Binder edits against a DUF1311 domain-containing protein from Pseudomonadaceae

Target sequence: MKHTITVLALTLLALPAFADNYATCLLEKMPELQNEPAAYAAAQVCVTKYPDRMNAIVQGSGRSFWSYESGAECALEKSASTQSRTAAYQIRVACNRLYDKPRDLIDEFMPVSVEQSER

Starting minibinder: SRRIRRAARAALAALDADDDQGEFEAFEDLVSALKESPANPERNRRFILLLYEVAGNEDQFRKLLRIILEANQ

The two are predicted to dock like this:
């Protein structure tokens, strides 16, 4: 019985294959960074590997039935342990790109009423 | 609102230059300026929420920055 559990655990090590990109690079390297120089170095590594940065990423391409439901949910989890404000920002940027739905947020949240409330 | 306009223009310039550090610094300065401005506090709160939602989507971010500039002439 104990050996059966071990075999099942080995089969569960098959990780889902996400396409690696600039945003996944940031989310791998930026969490838990403790200072700004570390965040700058991590960003340089990711830009060098993925020079097209966010332009090569389809909005919302990280979404699945098992994924975060939003960029905000992703950022809440991924930025909890970093001491670098730059790292926290890059985490939010990457999370939004991968996990927010592709929609026109400006038109949904800034209808005619925003223009009318201008004094 | 001079600080708001300056930060919004700095964010646009950083985007044009692919300057990630400048983009972050301008983003933080813009959020701070919106929080500290006594004019139109509810509008400013909505701008702040939208700024966090559009980060990572350059086209939406640029559009929002231009709207903020027009609102704070």
């Amino acid at each position: 019985m104990k050996h059966t559990i071990t075999v099942l655990a080995l089969t569960l090590l098959a990780l889902p294959a996400f396409a690696d990109n600039y945003a996944t690079c940031l989310l791998e390297k930026m969490p838990e960074l403790q200072n700004e120089p570390a965040a700058y170095a991590a960003a340089q590594v990711c830009v060098t590997k993925y020079p097209d940065r966010m332009n090569a990423i389809v909005q919302g391409s990280g979404r699945s039935f098992w994924s975060y439901e939003s960029g905000a949910e992703c950022a809440l989890e991924k930025s909890a342990s970093t001491q670098s404000r730059t790292a926290a920002y890059q985490i939010r940027v990457a999370c939004n790109r991968l996990y927010d739905k592709p929609r026109d947020l400006i038109d949904e949240f800034m209808p005619v009423s925003v223009e009318q409330s201008e004094r | 609102s001079r600080r708001i306009r300056r930060a919004a223009r700095a964010a646009l310039a950083a985007l044009d230059a692919d300057d990630d550090q400048g983009e972050f610094e301008a983003f933080e300065d813009l959020v701070s300026a919106l929080k500290e401005s006594p004019a139109n506090p509810e509008r400013n709160r909505r701008f702040i929420l939208l700024l966090y939602e559009v980060a990572g989507n350059e086209d939406q971010f640029r559009k929002l920055l231009r709207i903020i500039l027009e609102a704070n002439q």

Nothing here comes from measurement; every structure and outcome is a prediction.

1. The first design changes the binder's phenylalanine 24 and glutamate 28 to tryptophan, glutamine 60 to tyrosine and alanine 71 to histidine. In helix 2, Phe24 rests against target Arg85, Thr86 and Tyr89, and Glu28 pairs with Arg85; in helix 4, Gln60 hydrogen-bonds to the backbone of target Leu105 and Ile106. With these edits, the predicted association seems to deteriorate sharply. No reliable placement emerges, perhaps because bulky rings replace polar anchors.

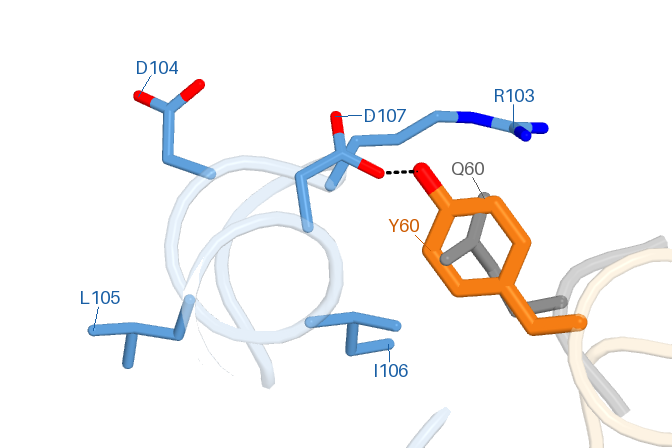
Glutamine 60 to tyrosine beside target Arg103 through Asp107, with the old side chain gray, the new one orange and target residues blue. Only one of the repeated predictions is pictured each time, with dashes for its possible hydrogen bonds; some don't hold up in repeat predictions, and the text doesn't count them.

2. This design changes phenylalanine 24 to tyrosine, alanine 55 to glutamate, glutamate 70 to alanine and alanine 71 to methionine. Ala55, in the loop after helix 3, bonds through its backbone to target Asn96; positions 70 and 71 make no lasting contact. Put simply, the binder is expected to stick much less tightly. Its position becomes uncertain, leaving the cause open.

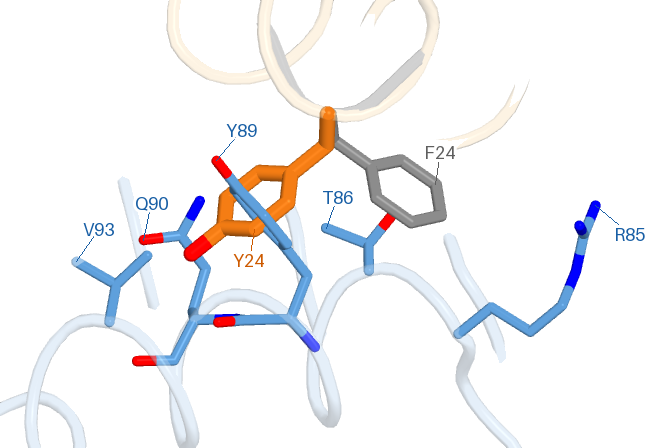
Phenylalanine 24 to tyrosine, laid onto the earlier pose, near target Arg85, Thr86 and Tyr89.

3. The edits are aspartate 18 to glycine and alanine 55 to arginine. Loop residue Asp18 forms a salt bridge with target Arg53. The model says the interface weakens greatly. Gly18 hardly reaches Arg53, while Arg55 lies along target Tyr89, Arg92 and Val93. The lost bridge and repulsion from Arg92 probably outweigh the added contact.

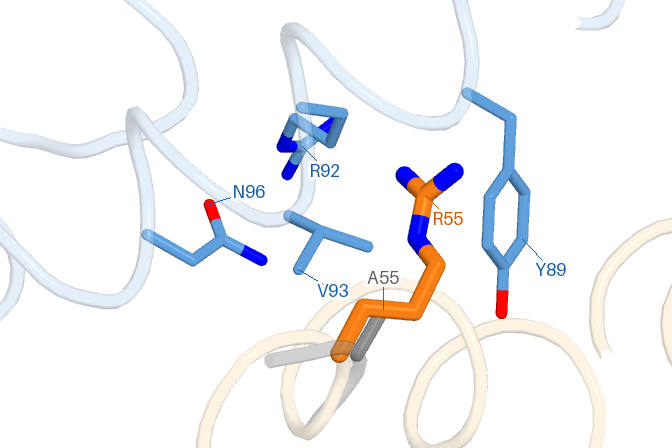
Alanine 55 to arginine beside target Tyr89, Arg92, Val93 and Asn96.

4. Here the edits are asparagine 57 to aspartate and glutamine 60 to leucine. Loop residue Asn57 grazes target Gln59 and Arg97, while Gln60 holds the target backbone. With this pair, the modelled association seems to deteriorate. Leu60 meets target Arg103, Leu105 and Phe109, the binder shifts, and its Lys63 loses a salt bridge to target Asp104. Leucine cannot replace the glutamine's hydrogen bonds, which may fix the binder's position.

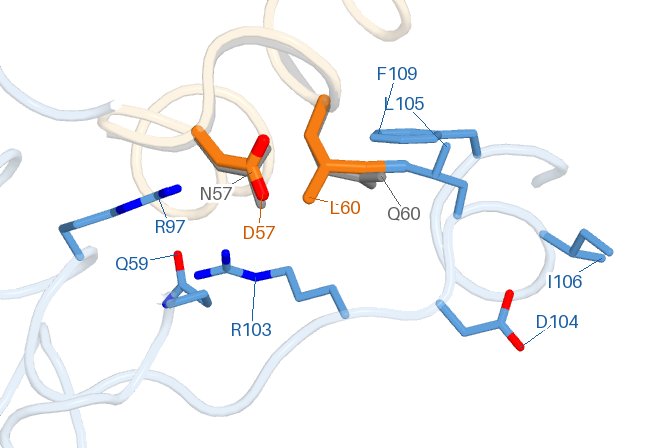
Glutamine 60 to leucine and asparagine 57 to aspartate, near target Gln59, Arg97, Leu105 and Phe109.

5. This design changes phenylalanine 47 to leucine, leucine 50 to tyrosine, tyrosine 52 to arginine and leucine 64 to tryptophan. In helix 3, Phe47 brushes target Met110, Leu50 contacts target Phe109 and Met110, and Tyr52 lies against target Arg92; Leu64 meets target Ile106. In short, predicted binding is far looser. Trp64 reaches Met110, but Leu47 and Tyr50 largely disengage, and Gln60 loses its hydrogen bonds. Crowding and Arg52's repulsion from Arg92 are plausible causes.

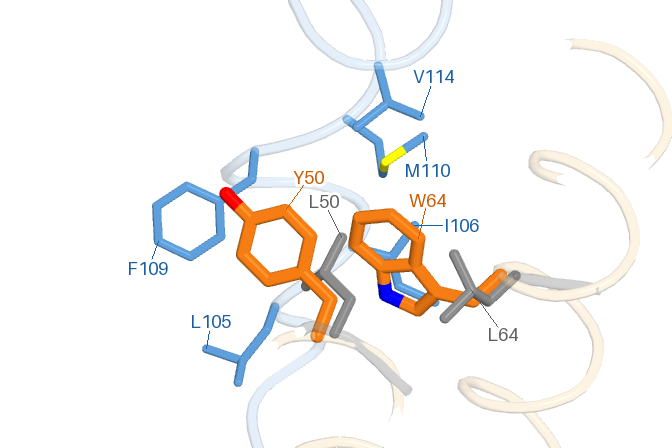
Leucine 64 to tryptophan and leucine 50 to tyrosine, near target Ile106, Phe109 and Met110.

6. The edits are aspartate 18 to threonine, phenylalanine 24 to isoleucine, phenylalanine 47 to histidine and tyrosine 52 to valine. The old residues touch target Arg53, Arg85, Met110 and Arg92, respectively. The model reports a much weaker interface. Val52 keeps its contacts, His47 loses touch, and Ile24 trades Arg85 for target Gln90. Neutral Thr18 cannot form the Arg53 salt bridge, a likely contributor.

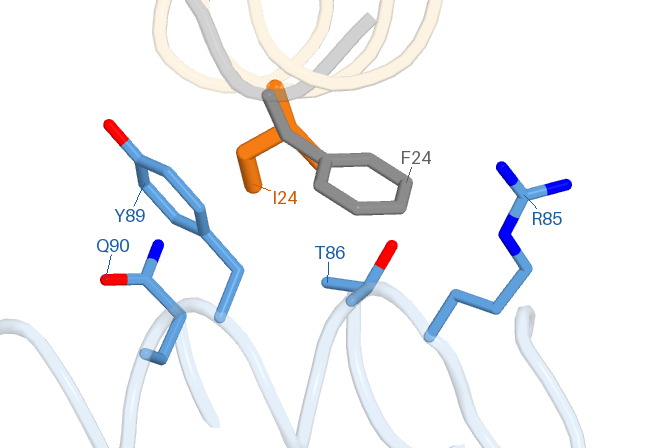
Phenylalanine 24 to isoleucine beside target Arg85, Thr86, Tyr89 and Gln90.

7. This design changes alanine 55 to methionine, leucine 64 to threonine, isoleucine 67 to methionine and alanine 71 to proline. Ala55 offers only its backbone bond, while helix 4's Leu64 and Ile67 touch target Ile106 and Met110, respectively. With these edits, the predicted association seems to improve, and all carry forward into the current lead. Met55 covers target Tyr89, Arg92 and Val93, as arginine did, but without the charge. Thr64 recedes, Met67 spans Ile106 and Met110, and Pro71 stays clear. Broader nonpolar contact probably helps, though no edit is isolated.

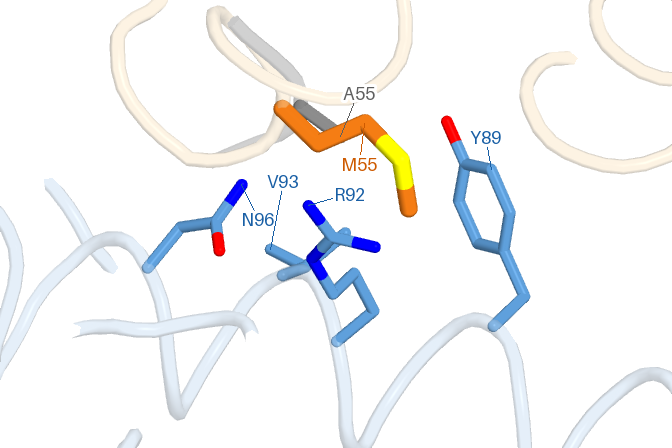
Alanine 55 to methionine beside target Tyr89, Arg92, Val93 and Asn96.

8. The edits are arginine 46 to valine and asparagine 57 to glutamine. From helix 3, Arg46 hydrogen-bonds to the backbone of target Phe109 and touches target Met110 and Val114; Asn57 is peripheral. Put simply, the binder is predicted to stick far less tightly than the current lead. Val46 touches only Phe109, and Gln57 settles against target Gln59. Losing arginine's reach and hydrogen bond is the likelier cause.

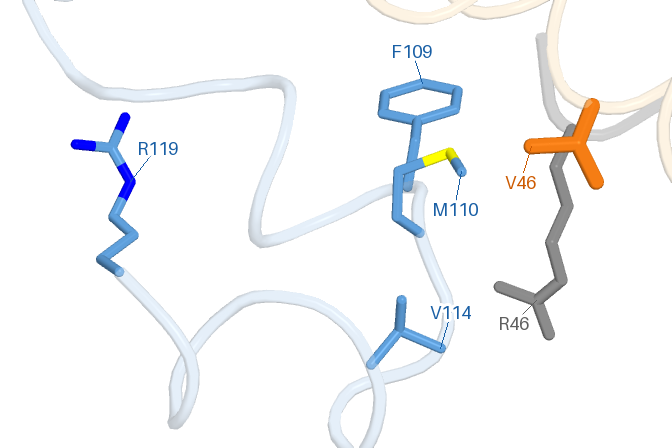
Arginine 46 to valine near target Phe109, Met110 and Val114.

9. This design changes glutamate 28 to aspartate, leucine 49 to aspartate, methionine 55 to alanine and threonine 64 to leucine. Glu28 pairs with target Arg85, Leu49 contacts target Phe109, Met55 covers target Val93 and its neighbours, and Thr64 skims target Ile106. The model says the interface weakens severely. Asp28 keeps the bridge and Leu64 regains Ile106, but Asp49 and Ala55 give up their side-chain contacts, suggesting that nonpolar coverage matters there.

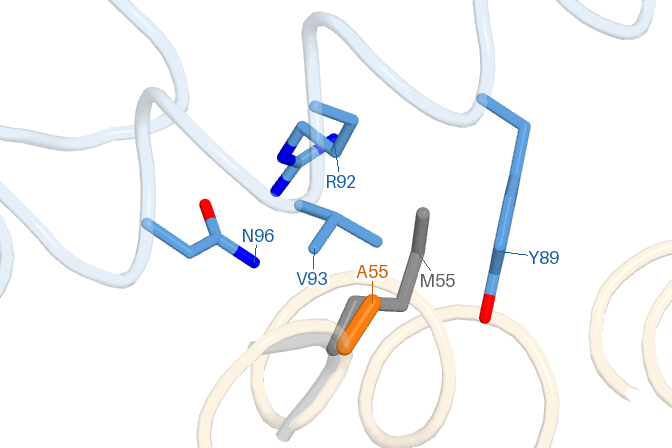
Methionine 55 to alanine beside target Tyr89, Arg92, Val93 and Asn96.

10. Here the edits are phenylalanine 24 to tyrosine and phenylalanine 61 to leucine. Both old rings approach target Tyr89, Phe61 only faintly from helix 4. With this pair, the computed association seems to deteriorate. Tyr24 keeps the same neighbours, and Leu61 loses touch. These small contact changes do not clearly explain the decline.

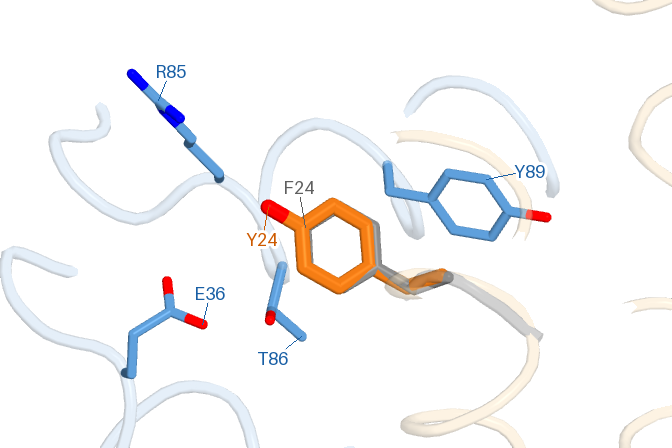
Phenylalanine 24 to tyrosine near target Glu36, Arg85, Thr86 and Tyr89.

11. The edits are phenylalanine 47 to valine, glutamine 60 to aspartate, threonine 64 to leucine and glutamine 73 to lysine. Phe47 contacts target Met110, Gln60 bonds to the backbone of target Arg103 and Leu105, Thr64 is marginal and Gln73 is free. In plain terms, the expected grip is much looser. Leu64 finds target Phe109, but Val47 and Asp60 lose their holds, probably through being too short, and binder Arg46 loses its hydrogen bond.

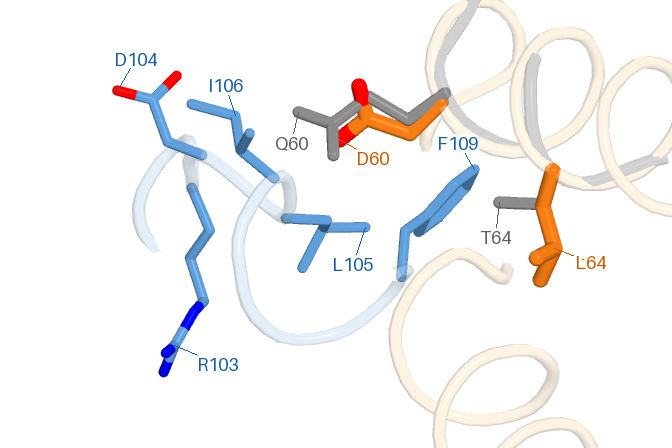
Glutamine 60 to aspartate and threonine 64 to leucine, near target Arg103, Leu105 and Phe109.

12. This design changes aspartate 20 and lysine 63 to alanine. In helix 2, Asp20 hydrogen-bonds to target Tyr22 and pairs with target Arg53; in helix 4, Lys63 leans on target Ile106. The model finds the interface greatly weakened. Both alanines make only glancing contact. Removing the carboxylate plausibly costs most, although the edits are not separated.

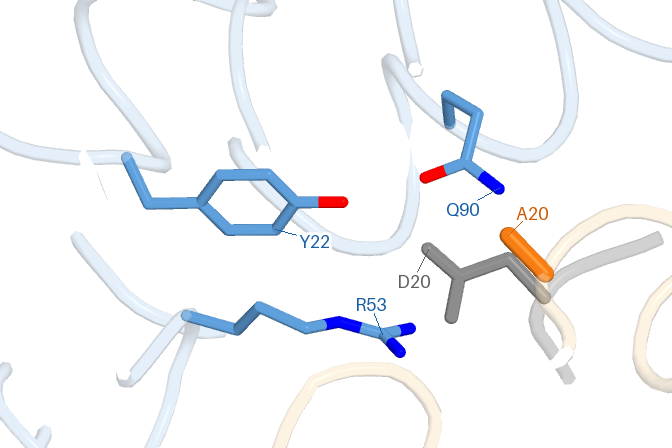
Aspartate 20 to alanine near target Tyr22, Arg53 and Gln90.

13. The edits are glycine 22 to alanine, leucine 50 to arginine, glutamate 53 to glutamine and methionine 67 to leucine. Gly22 makes no lasting contact, Leu50 and Met67 share the target's Leu105–Met110 patch, and helix 3's Glu53 pairs with target Arg92. With these edits, the predicted association seems to deteriorate badly. Arg50 and Gln53 find target backbone bonds, and Leu67 moves to target Phe109. This apparently cannot replace the lost salt bridge and nonpolar contacts.

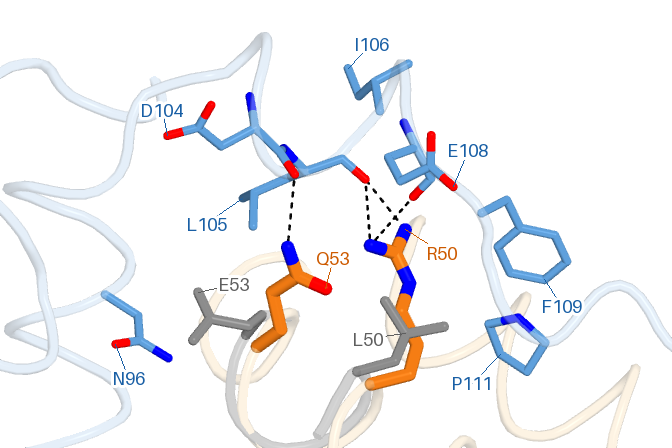
Glutamate 53 to glutamine and leucine 50 to arginine, near target Asp104, Leu105, Phe109 and Pro111.

14. This design changes phenylalanine 47 to isoleucine, glutamates 53 and 58 to aspartate, and glutamine 60 to isoleucine. Phe47 and Glu53 touch target Met110 and Phe109, Glu58 grazes target Asn55, and Gln60 holds the target backbone. Put simply, modelled binding is far less tight. Asp53 retains the bridge to target Arg92, but the binder shifts, Ile47 disengages and Ile60 loses the hydrogen bonds. Keeping the charges appears insufficient without the surrounding fit.

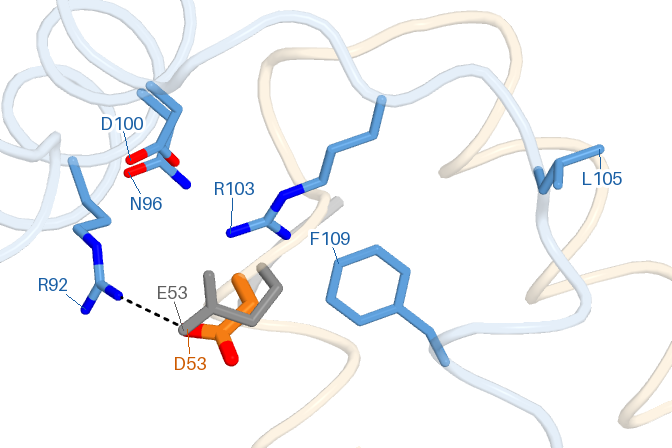
Glutamate 53 to aspartate near target Arg92, Asp100, Arg103 and Phe109.

15. The edits are arginine 43 to glutamate and tyrosine 52 to phenylalanine, both in helix 3. Arg43 brushes target Met110, and Tyr52's backbone bonds to target Arg92 and Asn96. The model says the interface weakens sharply. The contacts persist and so offer no explanation, though the new negative charge may suit the target's acidic C-terminal stretch poorly.

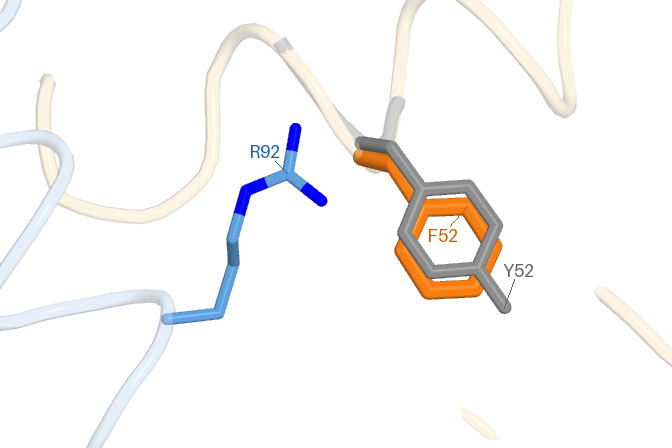
Tyrosine 52 to phenylalanine beside target Arg92.

16. This design changes glutamate 23 to leucine, tyrosine 52 to proline, methionine 67 to glutamine and glutamine 73 to glutamate. Helix 2's Glu23 hydrogen-bonds to target Tyr89, Tyr52 supplies backbone bonds, Met67 covers target Ile106 and Met110, and Gln73 is free. With these edits, the predicted association seems to deteriorate drastically. No dependable arrangement appears; proline may distort helix 3, among other possible causes.

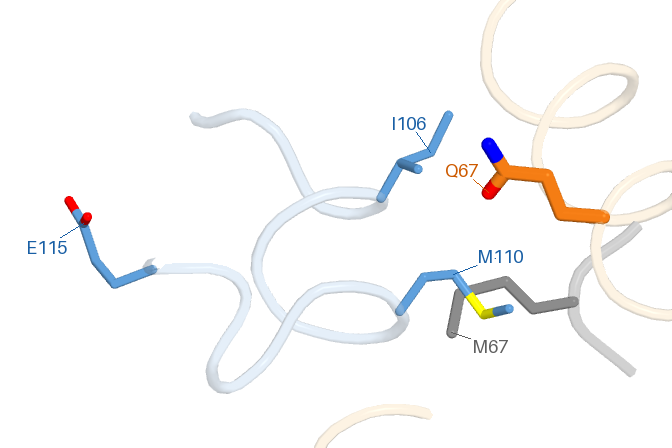
Methionine 67 to glutamine near target Ile106, Met110 and Glu115.

17. The edits are glutamine 21 to arginine, leucine 50 to phenylalanine, tyrosine 52 to asparagine and glycine 56 to serine. Gln21 hydrogen-bonds to target Tyr40, Leu50 sits among target Leu105, Ile106 and Phe109, and the Tyr52 and Gly56 backbones bond to target Asn96 and Arg97. In short, the binder is expected to hold far less tightly. It cannot be placed reliably, possibly because larger residues crowd positions 50 and 56.

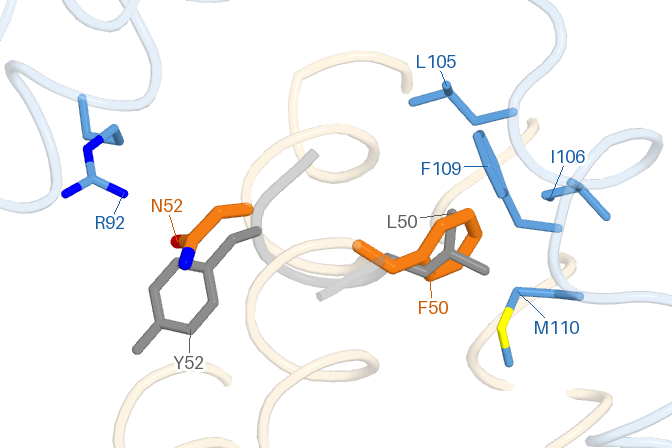
Leucine 50 to phenylalanine and tyrosine 52 to asparagine, near target Arg92, Leu105, Ile106 and Phe109.

18. This design changes phenylalanines 24 and 47 to methionine. Phe24 rests against target Arg85, Thr86 and Tyr89, and Phe47 against target Met110. The model says the interface strengthens, and both edits join the current lead. The methionines keep those neighbours, while binder Glu53 gains a bridge to target Arg103 and binder Gln21 loses its bond to target Tyr40. Long, flexible side chains may allow better seating, though neither edit is tested alone.

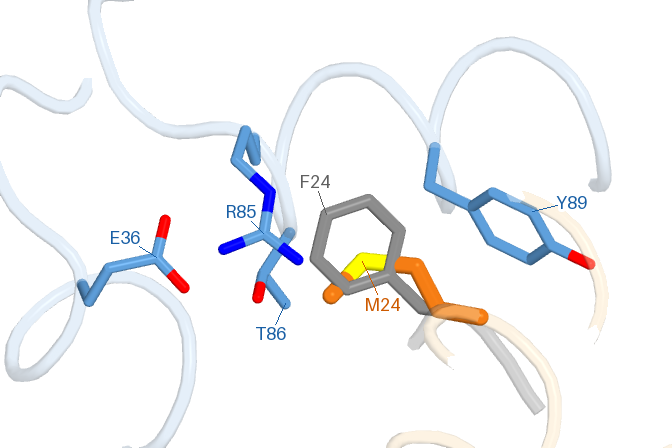
Phenylalanine 24 to methionine near target Glu36, Arg85, Thr86 and Tyr89.

19. The edits are glutamates 23 and 53 to aspartate, leucine 50 to tyrosine and glycine 56 to arginine. Glu23 bonds to target Tyr89, Glu53 bridges target Arg92 and Arg103, Leu50 fills the nonpolar patch and Gly56 bonds to target Arg97. With these edits, the predicted association seems to deteriorate steeply. The placement is unresolved; shortened acids and added bulk could both contribute.

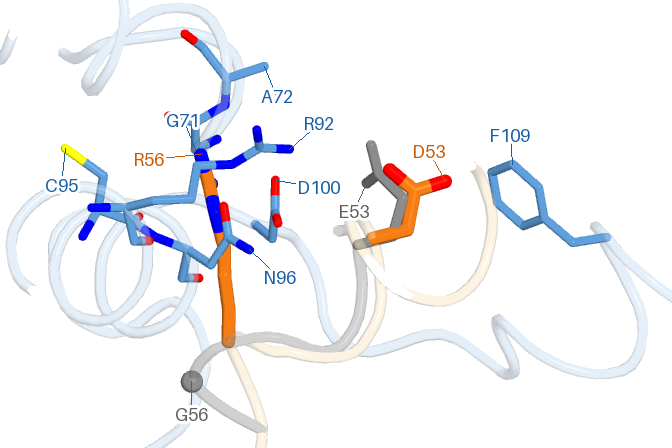
Glutamate 53 to aspartate and glycine 56 to arginine, laid onto the earlier pose, near target Arg92, Asn96 and Asp100.

Design 18 is the best overall, with a confidently modelled interface and predicted binding far better than the start. It carries Met24, Met47, Met55, Thr64, Met67 and Pro71.

Final sequence: SRRIRRAARAALAALDADDDQGEMEAFEDLVSALKESPANPERNRRMILLLYEVMGNEDQFRKTLRMILEPNQ

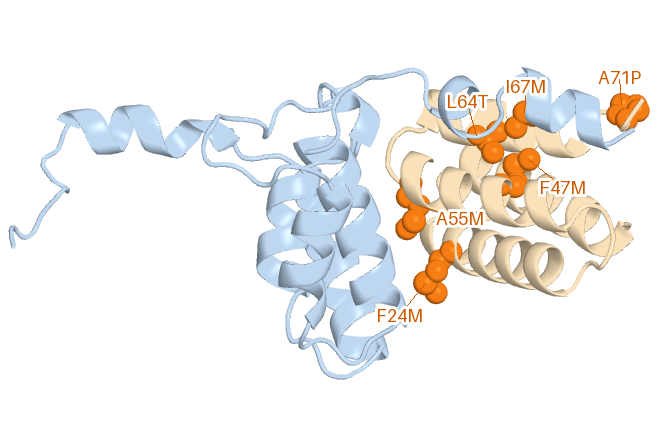
The final complex, with the target pale blue, the binder pale orange and side chains that differ from the start as orange spheres.

The predictions favor flexible, uncharged side chains on the target's exposed helices: binder Met24 against Thr86 and Tyr89, and binder Met55 against Tyr89, Arg92 and Val93. The target's Leu105, Ile106, Phe109 and Met110 form a nonpolar patch suited to binder Met47, Leu49, Leu50 and Met67.

They also favor acids facing the target's arginines: binder Asp18 and Asp20 at Arg53, Glu28 at Arg85, and Glu53 at Arg92 and Arg103. Binder Arg46 and Gln60 supply hydrogen bonds to the target backbone, and binder Arg43 pairs with target Glu118 in the final model.

Since every design combines edits, the cautions are inferences. On the binder, the predictions argue against rings at 50, charges at 49, 50 or 55, shorter side chains at 46, 47 or 53, replacing Gly56 or Gln60, and removing the acids that face target Arg53.